# Fitting a minibinder to a molybdate-binding protein

An arginine projects from a helix of the target, near an exposed strand edge, offering a charged tip for polar partners and a long stem to pack against. The target is the periplasmic molybdate-binding protein of a bacterial molybdate ABC transporter, and the binder is a 63-residue minibinder.

Target sequence: MFARSLLSACLLVMAGALHAAEAQVAVAANFAEPVKAIAALLQKTTGHTLKITVGSTGRLYAQIRNGAPFDVLLSADTHAPAQLEADGLAQPGSRFTYAAGKLVLWSADATQVDSQGAVLKHGGFRKLAIANPKTAPYGAASIEVIDKLGLTAALKPRLVQGESIGQTYNFAFTGNAEIAFVAMSQVLEGGRLKSGSVWVVPQHLYAPIRQDAVLLKSGATNEAAQALMQLLKSPDVKSLIRSHGYDL

Starting binder: MVEIVDIDETPEQRIINEGVELWYALVFPERNDVELDDEDRRAIRRGMRRLRRYLRRRQEAAQ

Folding the sequences together gives this model.
């Protein structure tokens, strides 16, 4: 009698102590650095962990549509989360905007890009890297900027295309392209430009890049996914996101 | 502590996902100046047919 009761109580306590969960999170590549910091904060405050897959929003959307078991999508647009909600693949009402992204022109060379982006008009580079405009919202924004500046014909033969904004940044970092359109979050460290040179693209040259989060169907029963969705709304995480070069 | 990975796809998944990605681009026309040509439209049809077949096979295999 007593031994069985003690064993049952010990098992309940042990089960409670092992309640940490893991969420599978699809993350638009522009948000790779912020989500590392958020994952660390989530683990510190809740014990929950994240398994993070990065890619362009369109490619992550396709993964989810073909049955990949993601619990949360952190999109680089509003459309993928809205479509997933409409198609019954997400928890109704869970979608919200977690960030507004900023586009920059960047070079690893400290003198290549001035504060007006003059290099785009004057030349002095062989290749300009952009993310795939069909699948990456930052790539679509890059094309929008090029068109608004009247540079489409001049720049088209000099474009190199990354599959995501992450690969696009790497092209410029490794010297495969002298300049690239990338996310502001990729070029900051501690709120400052970490290296190279940058032009912060004026907002009137492209439509706002609103980034929505959505809790996917499997995430509705995942405690780590639910905790992540709440943490993204907290003042501490909002401040962290802003420090990475986002609006809110 | 946190592991970040890139997307990994089989050749069949690549065909499906190309179609879905291009179809998704159609629902975002006010944000991009990217035009879809006839090859893109063929890829959409191919990908969507294969997606339906793939999901059906998965459902049957789960029986």
């Amino acid at each position: 009698m007593f031994a069985r009761s003690l064993l049952s109580a010990c098992l309940l306590v042990m089960a409670g102590a092992l309640h940490a969960a893991e969420a599978q999170v699809a993350v638009a590549a522009n948000f790779a650095e912020p989500v590392k910091a958020i994952a660390a904060l989530l683990q510190k405050t809740t014990g929950h962990t994240l398994k993070i897959t990065v890619g362009s929003t369109g490619r992550l959307y396709a993964q989810i549509r073909n049955g990949a078991p993601f619990d949360v999508l952190l999109s680089a647009d509003t459309h993928a989360p809205a479509q997933l909600e409409a198609d019954g693949l997400a928890q109704p009402g869970s979608r919200f905007t977690y960030a507004a992204g900023k586009l920059v022109l960047w070079s690893a060379d400290a003198t290549q890009v001035d504060s007006q982006g003059a290099v785009l008009k004057h030349g002095g580079f062989r290749k300009l890297a952009i993310a795939n405009p069909k699948t990456a919202p930052y790539g679509a924004a890059s094309i929008e900027v090029i068109d608004k500046l009247g540079l489409t014909a001049a720049l088209k033969p000099r474009l190199v295309q990354g599959e995501s904004i992450g690969q696009t940044y790497n092209f410029a970092f490794t010297g495969n392209a002298e300049i690239a359109f990338v996310a502001m979050s990729q070029v900051l460290e501690g709120g400052r430009l970490k290296s190279g040179s940058v032009w912060v693209v004026p907002q009137h040259l492209y439509a706002p890049i609103r980034q929505d989060a959505v809790l996917l169907k499997s995430g509705a029963t995942n405690e780590a996914a639910q905790a992540l969705m709440q943490l993204l709304k907290s003042p501490d995480v909002k401040s962290l996101i802003r420090s990475h070069g986002y609006d809110l | 502590m946190v592991e970040i990975v890139d997307i990994d796809e089989t050749p069949e998944q690549r065909i499906i996902n190309e179609g879905v990605e291009l179809w998704y681009a159609l629902v975002f026309p006010e944000r991009n100046d990217v035009e879809l040509d006839d090859e893109d439209r063929r890829a959409i049809r191919r990908g969507m047919r294969r997606l339906r077949r793939y999901l059906r096979r998965r459902q049957e295999a789960a029986q």

Every structure here is modelled, and every verdict on binding is a prediction from that model, not a measurement.

At the start, a short binder strand pairs with target Ile52 and Val54. The binder's first helix lies across target Arg59, the arginine in question, and Tyr61, while its second reaches target Asn66 and Lys134. Each mutant is made from, and compared with, the best binder so far, called the reference.

## The strand and the first helix

Q: Does the model suggest that Val2 to Ser improves or worsens binding?

A: It worsens predicted binding. Binder Val2, just before the strand, rests against target Lys36, Ala39 and Ile52. Serine offers less nonpolar surface, which may matter in this pose, but the mutant cannot be placed reliably. The starting design remains the reference.

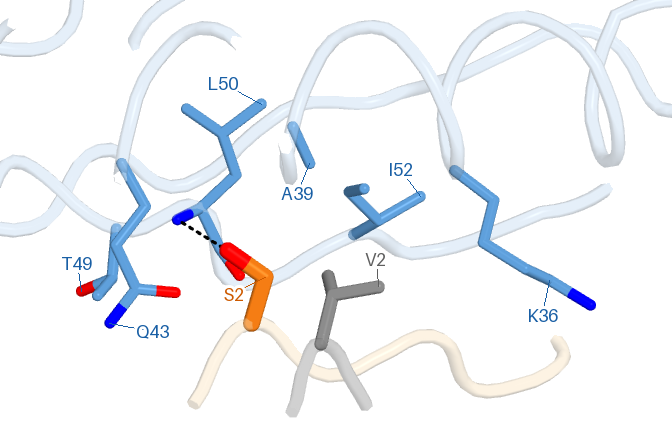
Val2 to Ser near target Lys36, Ala39 and Ile52, with the old side chain gray, the new one orange and target residues blue. Only one of the repeated predictions is pictured each time, with dashes for its possible hydrogen bonds; the description keeps to bonds found in a majority of the models.

Q: Is predicted binding enhanced by Ile7 to Gln with Tyr24 to Ile?

A: No, it is greatly diminished. Binder loop residue Ile7 touches target Arg59, Leu60 and Gln63. On the first helix, Tyr24 nestles among target Gly58, Tyr61, His79 and Ala80 and hydrogen-bonds to Asp77. Isoleucine lacks the ring and hydroxyl for that role, but the mutant's pose is uncertain and the two effects cannot be separated.

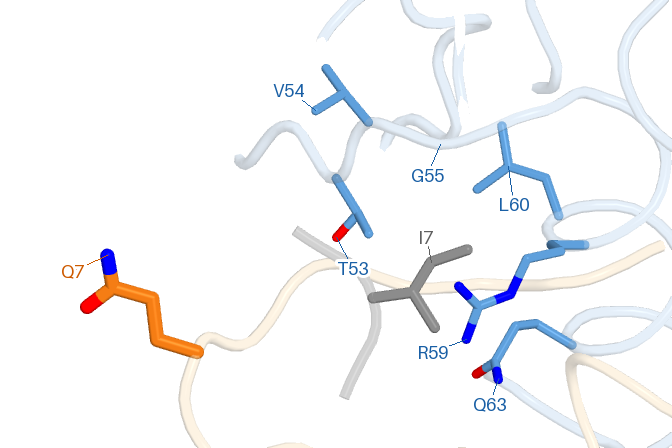
Ile7 to Gln, laid onto the earlier pose, near target Arg59, Leu60 and Gln63.

Q: Is Leu22 to Tyr expected to be affinity-enhancing, affinity-reducing or neutral?

A: Affinity-reducing, by prediction. Leu22, on the binder's first helix, leans on target Lys134. A rigid ring may fit there less easily, though no dependable pose shows what the tyrosine does.

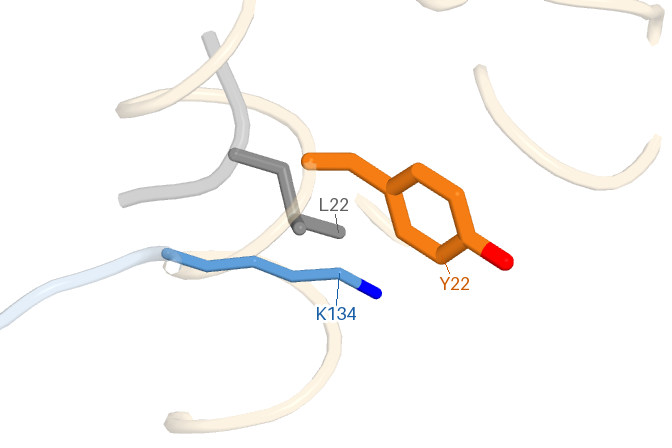
Leu22 to Tyr beside target Lys134.

Q: How would Val2 to Ser with Glu21 to Asp change the interaction?

A: It is predicted to strengthen it, and both substitutions are carried forward. The binder shifts, and Ser2 trades valine's contacts for packing against target Leu50 and a hydrogen bond to its backbone. On the first helix, Asp21 keeps glutamate's salt bridge to target Arg59 and contact with Thr135, and adds a hydrogen bond to target Asn132. Since Ser2 alone is unfavorable, the shorter acid probably drives the gain, or the two cooperate.

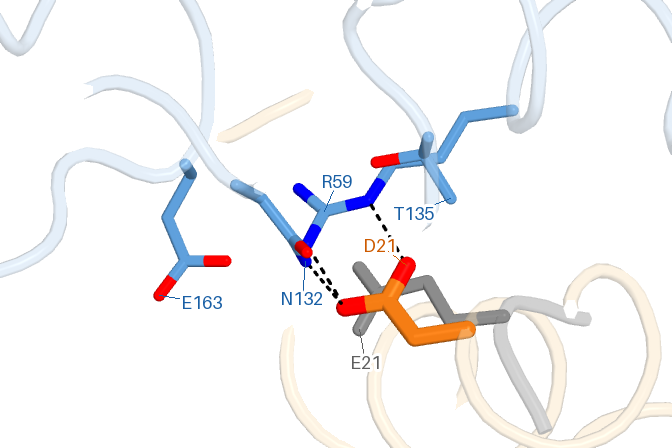
Glu21 to Asp near target Arg59, Asn132 and Thr135, with the old binder laid onto the new pose.

## The helices and their flanking loops

Q: Can you tell whether Arg31 to Val improves or worsens modelled binding?

A: It worsens it in the model. Arg31, in the loop between the binder's helices, has no settled partner, whereas valine meets target His79. Binder Val20 and Leu51 both lose touch with target Ala62, so the new contact may come at the expense of helix packing.

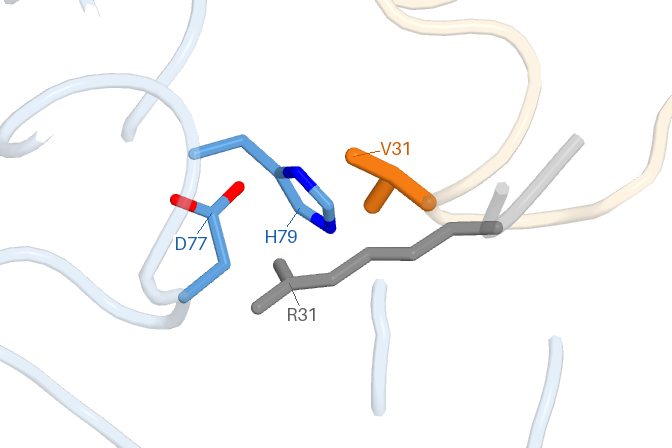
Arg31 to Val near target Asp77 and His79, with the old binder laid onto the new pose.

Q: Is predicted binding enhanced by Gln13 to Asp?

A: Yes, greatly, and this mutant becomes the reference. Neither side chain, early in the first helix, holds a steady target contact, so direct contacts do not explain the gain. The pose changes: binder Ile7 settles against target Lys36, Ile52 and Val54, while binder Ser2 and Glu3 release target Leu50. Longer-range attraction to target Arg59 is one possible cause.

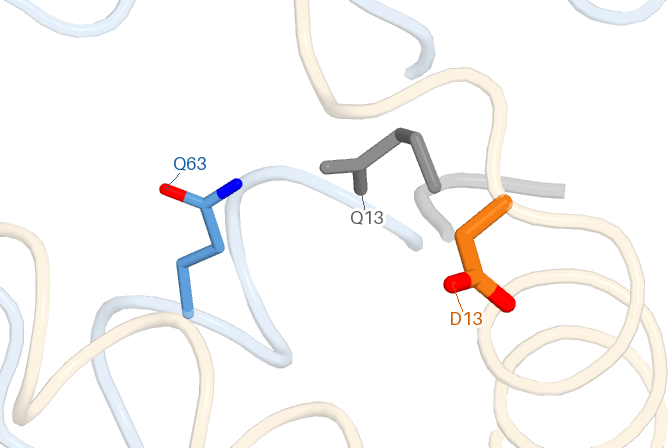
Gln13 to Asp near target Gln63.

Q: How should Val20 to Thr be classified: affinity-enhancing, affinity-reducing or neutral?

A: Strongly affinity-reducing, as computed. Val20, on the binder's first helix, lies against target Arg59 and Ala62. Threonine keeps only the Ala62 contact, and the binder moves, pulling its Ile7 off target Lys36 and Ile52. The two side chains are similar in shape, which suggests that this spot prefers a methyl group to a hydroxyl.

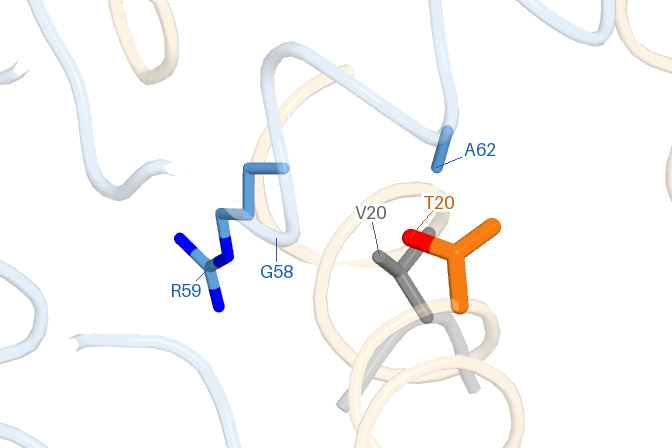
Val20 to Thr near target Gly58, Arg59 and Ala62.

Q: How would Asp8 to Met with Leu51 to Ile change the interaction?

A: It is expected to weaken it sharply. Binder loop residue Asp8 pairs its backbone with target Ile52 and Val54, and Leu51 on the second helix covers target Ala62 and Gln63. The mutant has no trustworthy pose, and either substitution could be responsible.

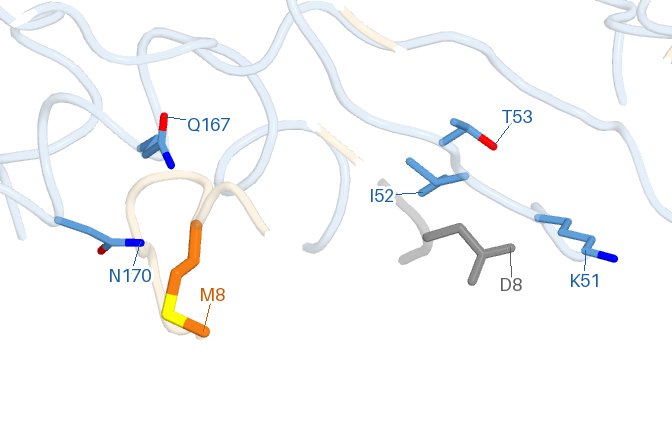
Asp8 to Met, laid onto the earlier pose, near target Lys51, Ile52 and Thr53.

Q: Does Asp8 to Phe with Asp21 to Lys improve or worsen binding?

A: It worsens predicted binding severely. As the binder shifts, Phe8 loses the backbone pairing. Lys21 still touches target Thr135 and bonds to the backbone of Glu163, but gives up target Arg59 and Asn132. A positive charge beside arginine is plausibly costly, although it is not tested alone.

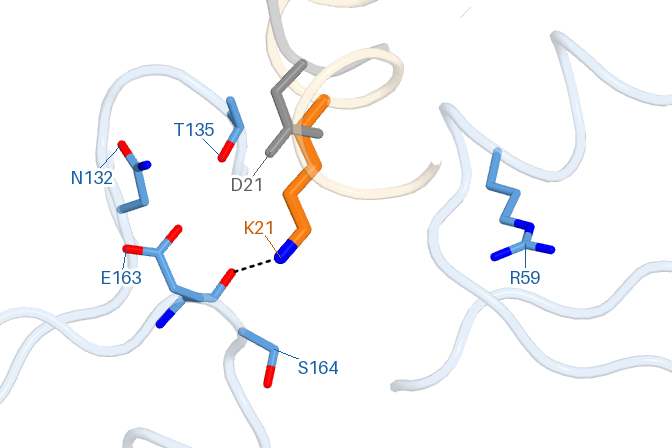
Asp21 to Lys near target Arg59, Asn132, Thr135 and Glu163.

Q: Is modelled binding enhanced by Asp6 to Ser with Arg31 to Leu?

A: No, it is much diminished. On the binder's strand, Asp6 grazes target Ile52, and serine grazes Val54 instead. Binder Arg31 only brushes target His79 and Pro133, whereas leucine presses against Asp77 and His79. The binder shifts and its Asp8 loses backbone pairing, which may outweigh the added packing.

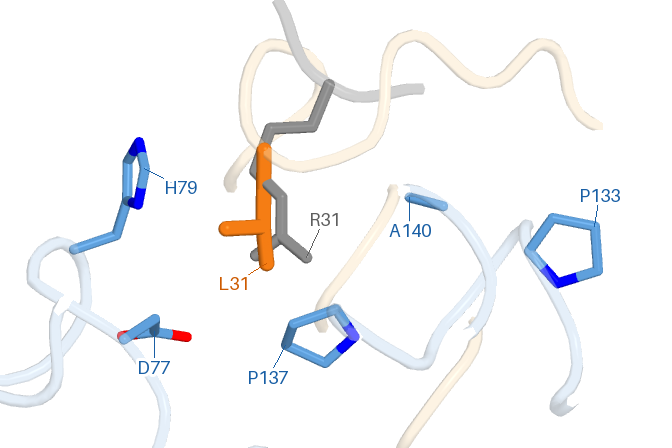
Arg31 to Leu near target Asp77, His79 and Pro133.

Q: Is Val27 to Ile with Val34 to Gln affinity-enhancing, affinity-reducing or neutral?

A: It is predicted to be strongly affinity-reducing. On the first helix, Ile27 meets target Tyr61 just as valine does. In the following loop, Gln34 skims target Lys134, where Val34 has no steady partner. These small local changes explain little, but the binder also moves, and its Ile7 leaves target Lys36, Ile52 and Val54.

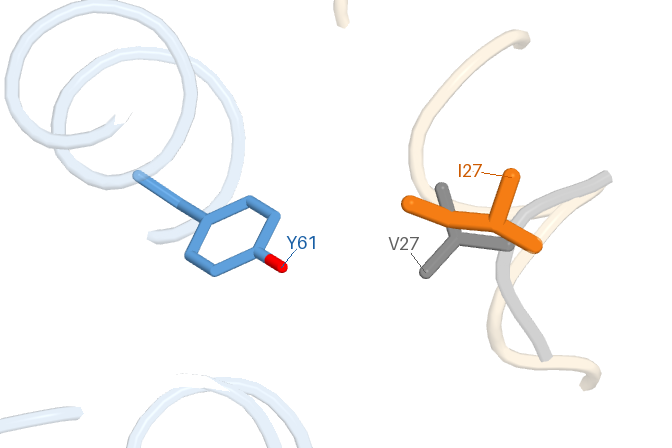
Val27 to Ile beside target Tyr61.

## The strand edge and the surface around the arginine

Q: How would Ile7 to Gln with Asp8 to Ser change the interaction?

A: It would strengthen it, according to the model, and both substitutions join the reference. Binder Ile7's packing on target Lys36, Ile52 and Val54 gives way to a new arrangement. Gln7 lies against target Thr53 and Arg59, hydrogen-bonds to Gln63, and uses its backbone to bond with Val54 and Arg59. Ser8 drops the backbone pairing that Asp8 makes, while binder Ser2 and Glu3 regain target Leu50.

The strand appears to settle into a different register, though neither substitution can take sole credit. Gln7 also appears in the unfavorable mutant with Ile24, so that result may reflect the lost tyrosine or the different background.

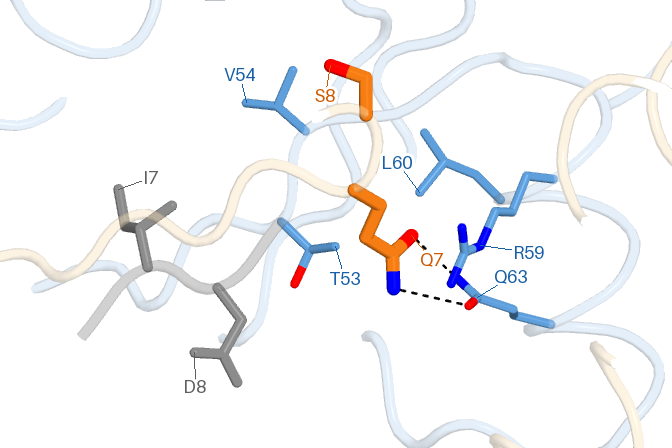
Ile7 to Gln and Asp8 to Ser near target Thr53, Val54, Arg59 and Gln63, with the old binder laid onto the new pose.

Q: Can you tell whether Ser2 to Val with Gln7 to Gly improves or worsens binding?

A: It worsens computed binding. Val2 loses serine's hydrogen bond to target Leu50 and makes only glancing contacts. Gly7 reduces glutamine's network to a faint touch on target Val54. Both ends of the binder's strand seem less well anchored.

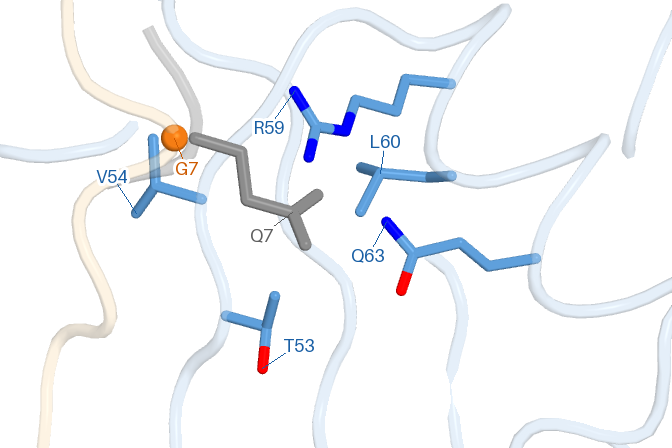
Gln7 to Gly near target Val54, Arg59 and Gln63.

Q: Is predicted binding enhanced by Leu22 to Ser with Asp40 to His?

A: No, it falls steeply. Binder Leu22 now rests on target Thr135, and Asp40 on the second helix forms a salt bridge with target Lys134. A small serine and a mostly neutral histidine would probably replace these poorly, but there is no reliable pose to check.

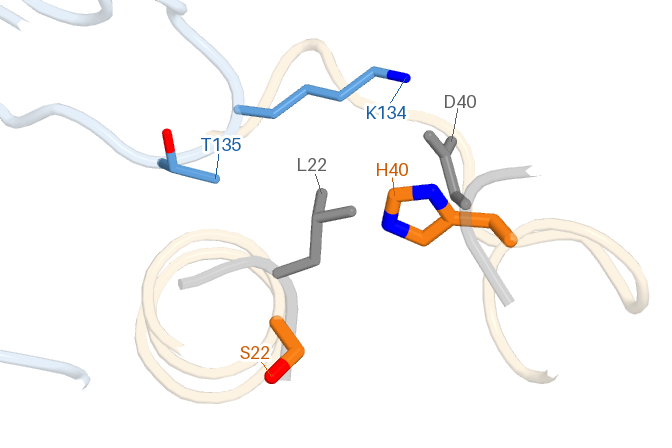
Leu22 to Ser and Asp40 to His, laid onto the earlier pose, near target Lys134 and Thr135.

Q: Does Glu3 to Ser with Arg31 to Lys count as affinity-enhancing, affinity-reducing or neutral?

A: Strongly affinity-reducing in the model. Binder Glu3 pairs its backbone with target Leu50 and Ile52 and lies along Lys51, while Ser3 merely brushes target Asn170. Binder position 31 swaps packing on target Ala140 for a light touch on His79. Binder Ser2 and Ile4 also lose their contacts, suggesting that the strand has come away.

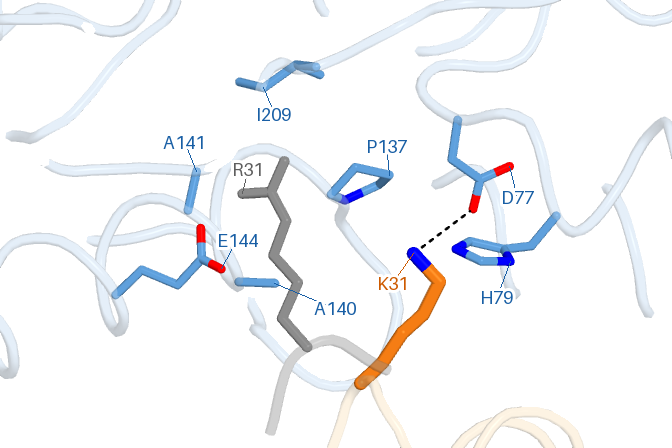
Arg31 to Lys near target Asp77, His79 and Ala140.

Q: How would Ile16 to Asp with Arg31 to Lys change the interaction?

A: It is predicted to weaken it greatly. Ile16, on the binder's first helix, lies against target Arg59, and binder Arg31 against target Ala140. Neither replacement finds a steady partner, so an extra acid near the arginine does not guarantee a salt bridge. Lys31 is never tested alone, leaving its share uncertain.

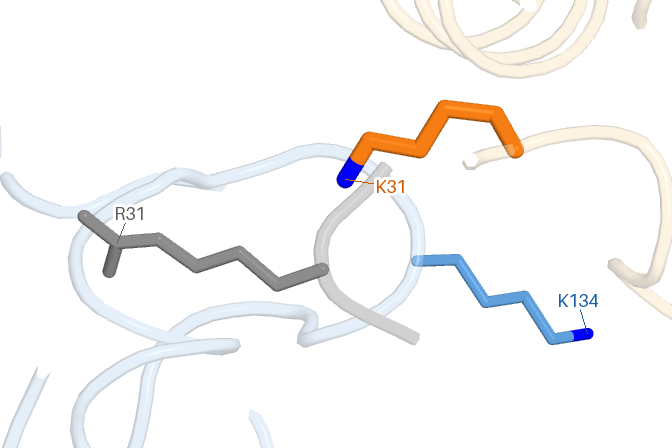
Arg31 to Lys near target Lys134, with the old binder laid onto the new pose.

Q: Does Ile4 to Leu with Leu55 to Pro improve or worsen binding?

A: It makes predicted binding far worse. On the binder's strand, Leu4 keeps isoleucine's contacts with target Lys36 and Ile52 and adds Val54. On the second helix, Pro55 loses leucine's hold on target Gln63 and Asn66. Proline tends to disrupt helices and is the likelier cause, though the pair leaves that unproven.

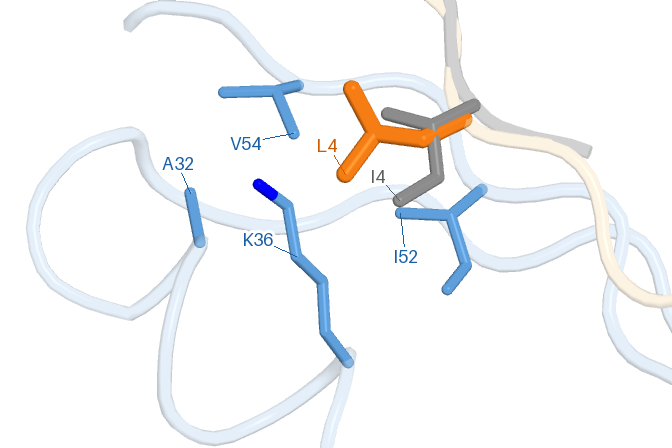
Ile4 to Leu near target Lys36, Ile52 and Val54.

## The whole interface

The best design carries Val2 to Ser, Ile7 to Gln, Asp8 to Ser, Gln13 to Asp and Glu21 to Asp. It has a confidently modelled interface and is predicted to bind far better than the start.

Final binder: MSEIVDQSETPEDRIINEGVDLWYALVFPERNDVELDDEDRRAIRRGMRRLRRYLRRRQEAAQ

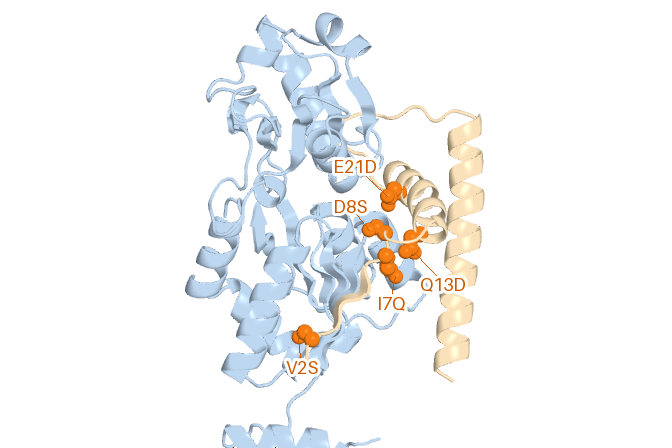
The final complex, with the target pale blue, the binder pale orange and side chains that differ from the start as orange spheres.

Along the target's strand edge, the predictions favor backbone pairing from binder Glu3, Val5 and Gln7 to target Leu50, Ile52 and Val54. Nonpolar Ile4 adds packing, while Ser2 and Gln7 supply side-chain hydrogen bonds at either end.

Around target Arg59, they favor mixed chemistry: nonpolar binder Ile16 and Val20, a hydrogen bond from Asn17, and short acids at positions 13 and 21. In the final pose Asp13 holds the salt bridge, while Asp21 bonds to target Ser56.

Farther along, the favored design keeps aromatic Trp23, Tyr24 and Phe28 around target Tyr61, Leu22 on target Thr135, and acidic Asp40 at target Lys134. Its Leu51 and Leu55 cover the target helix near Gln63.

The clearest predicted liabilities in the binder are threonine at 20, tyrosine at 22 and valine at 31. Paired substitutions also caution against bulky residues at 8, an acid at 16, a positive charge at 21, loss of the ring at 24 and proline in the second helix. Because the modelled binder shifts readily, any new contact should be weighed against those lost elsewhere.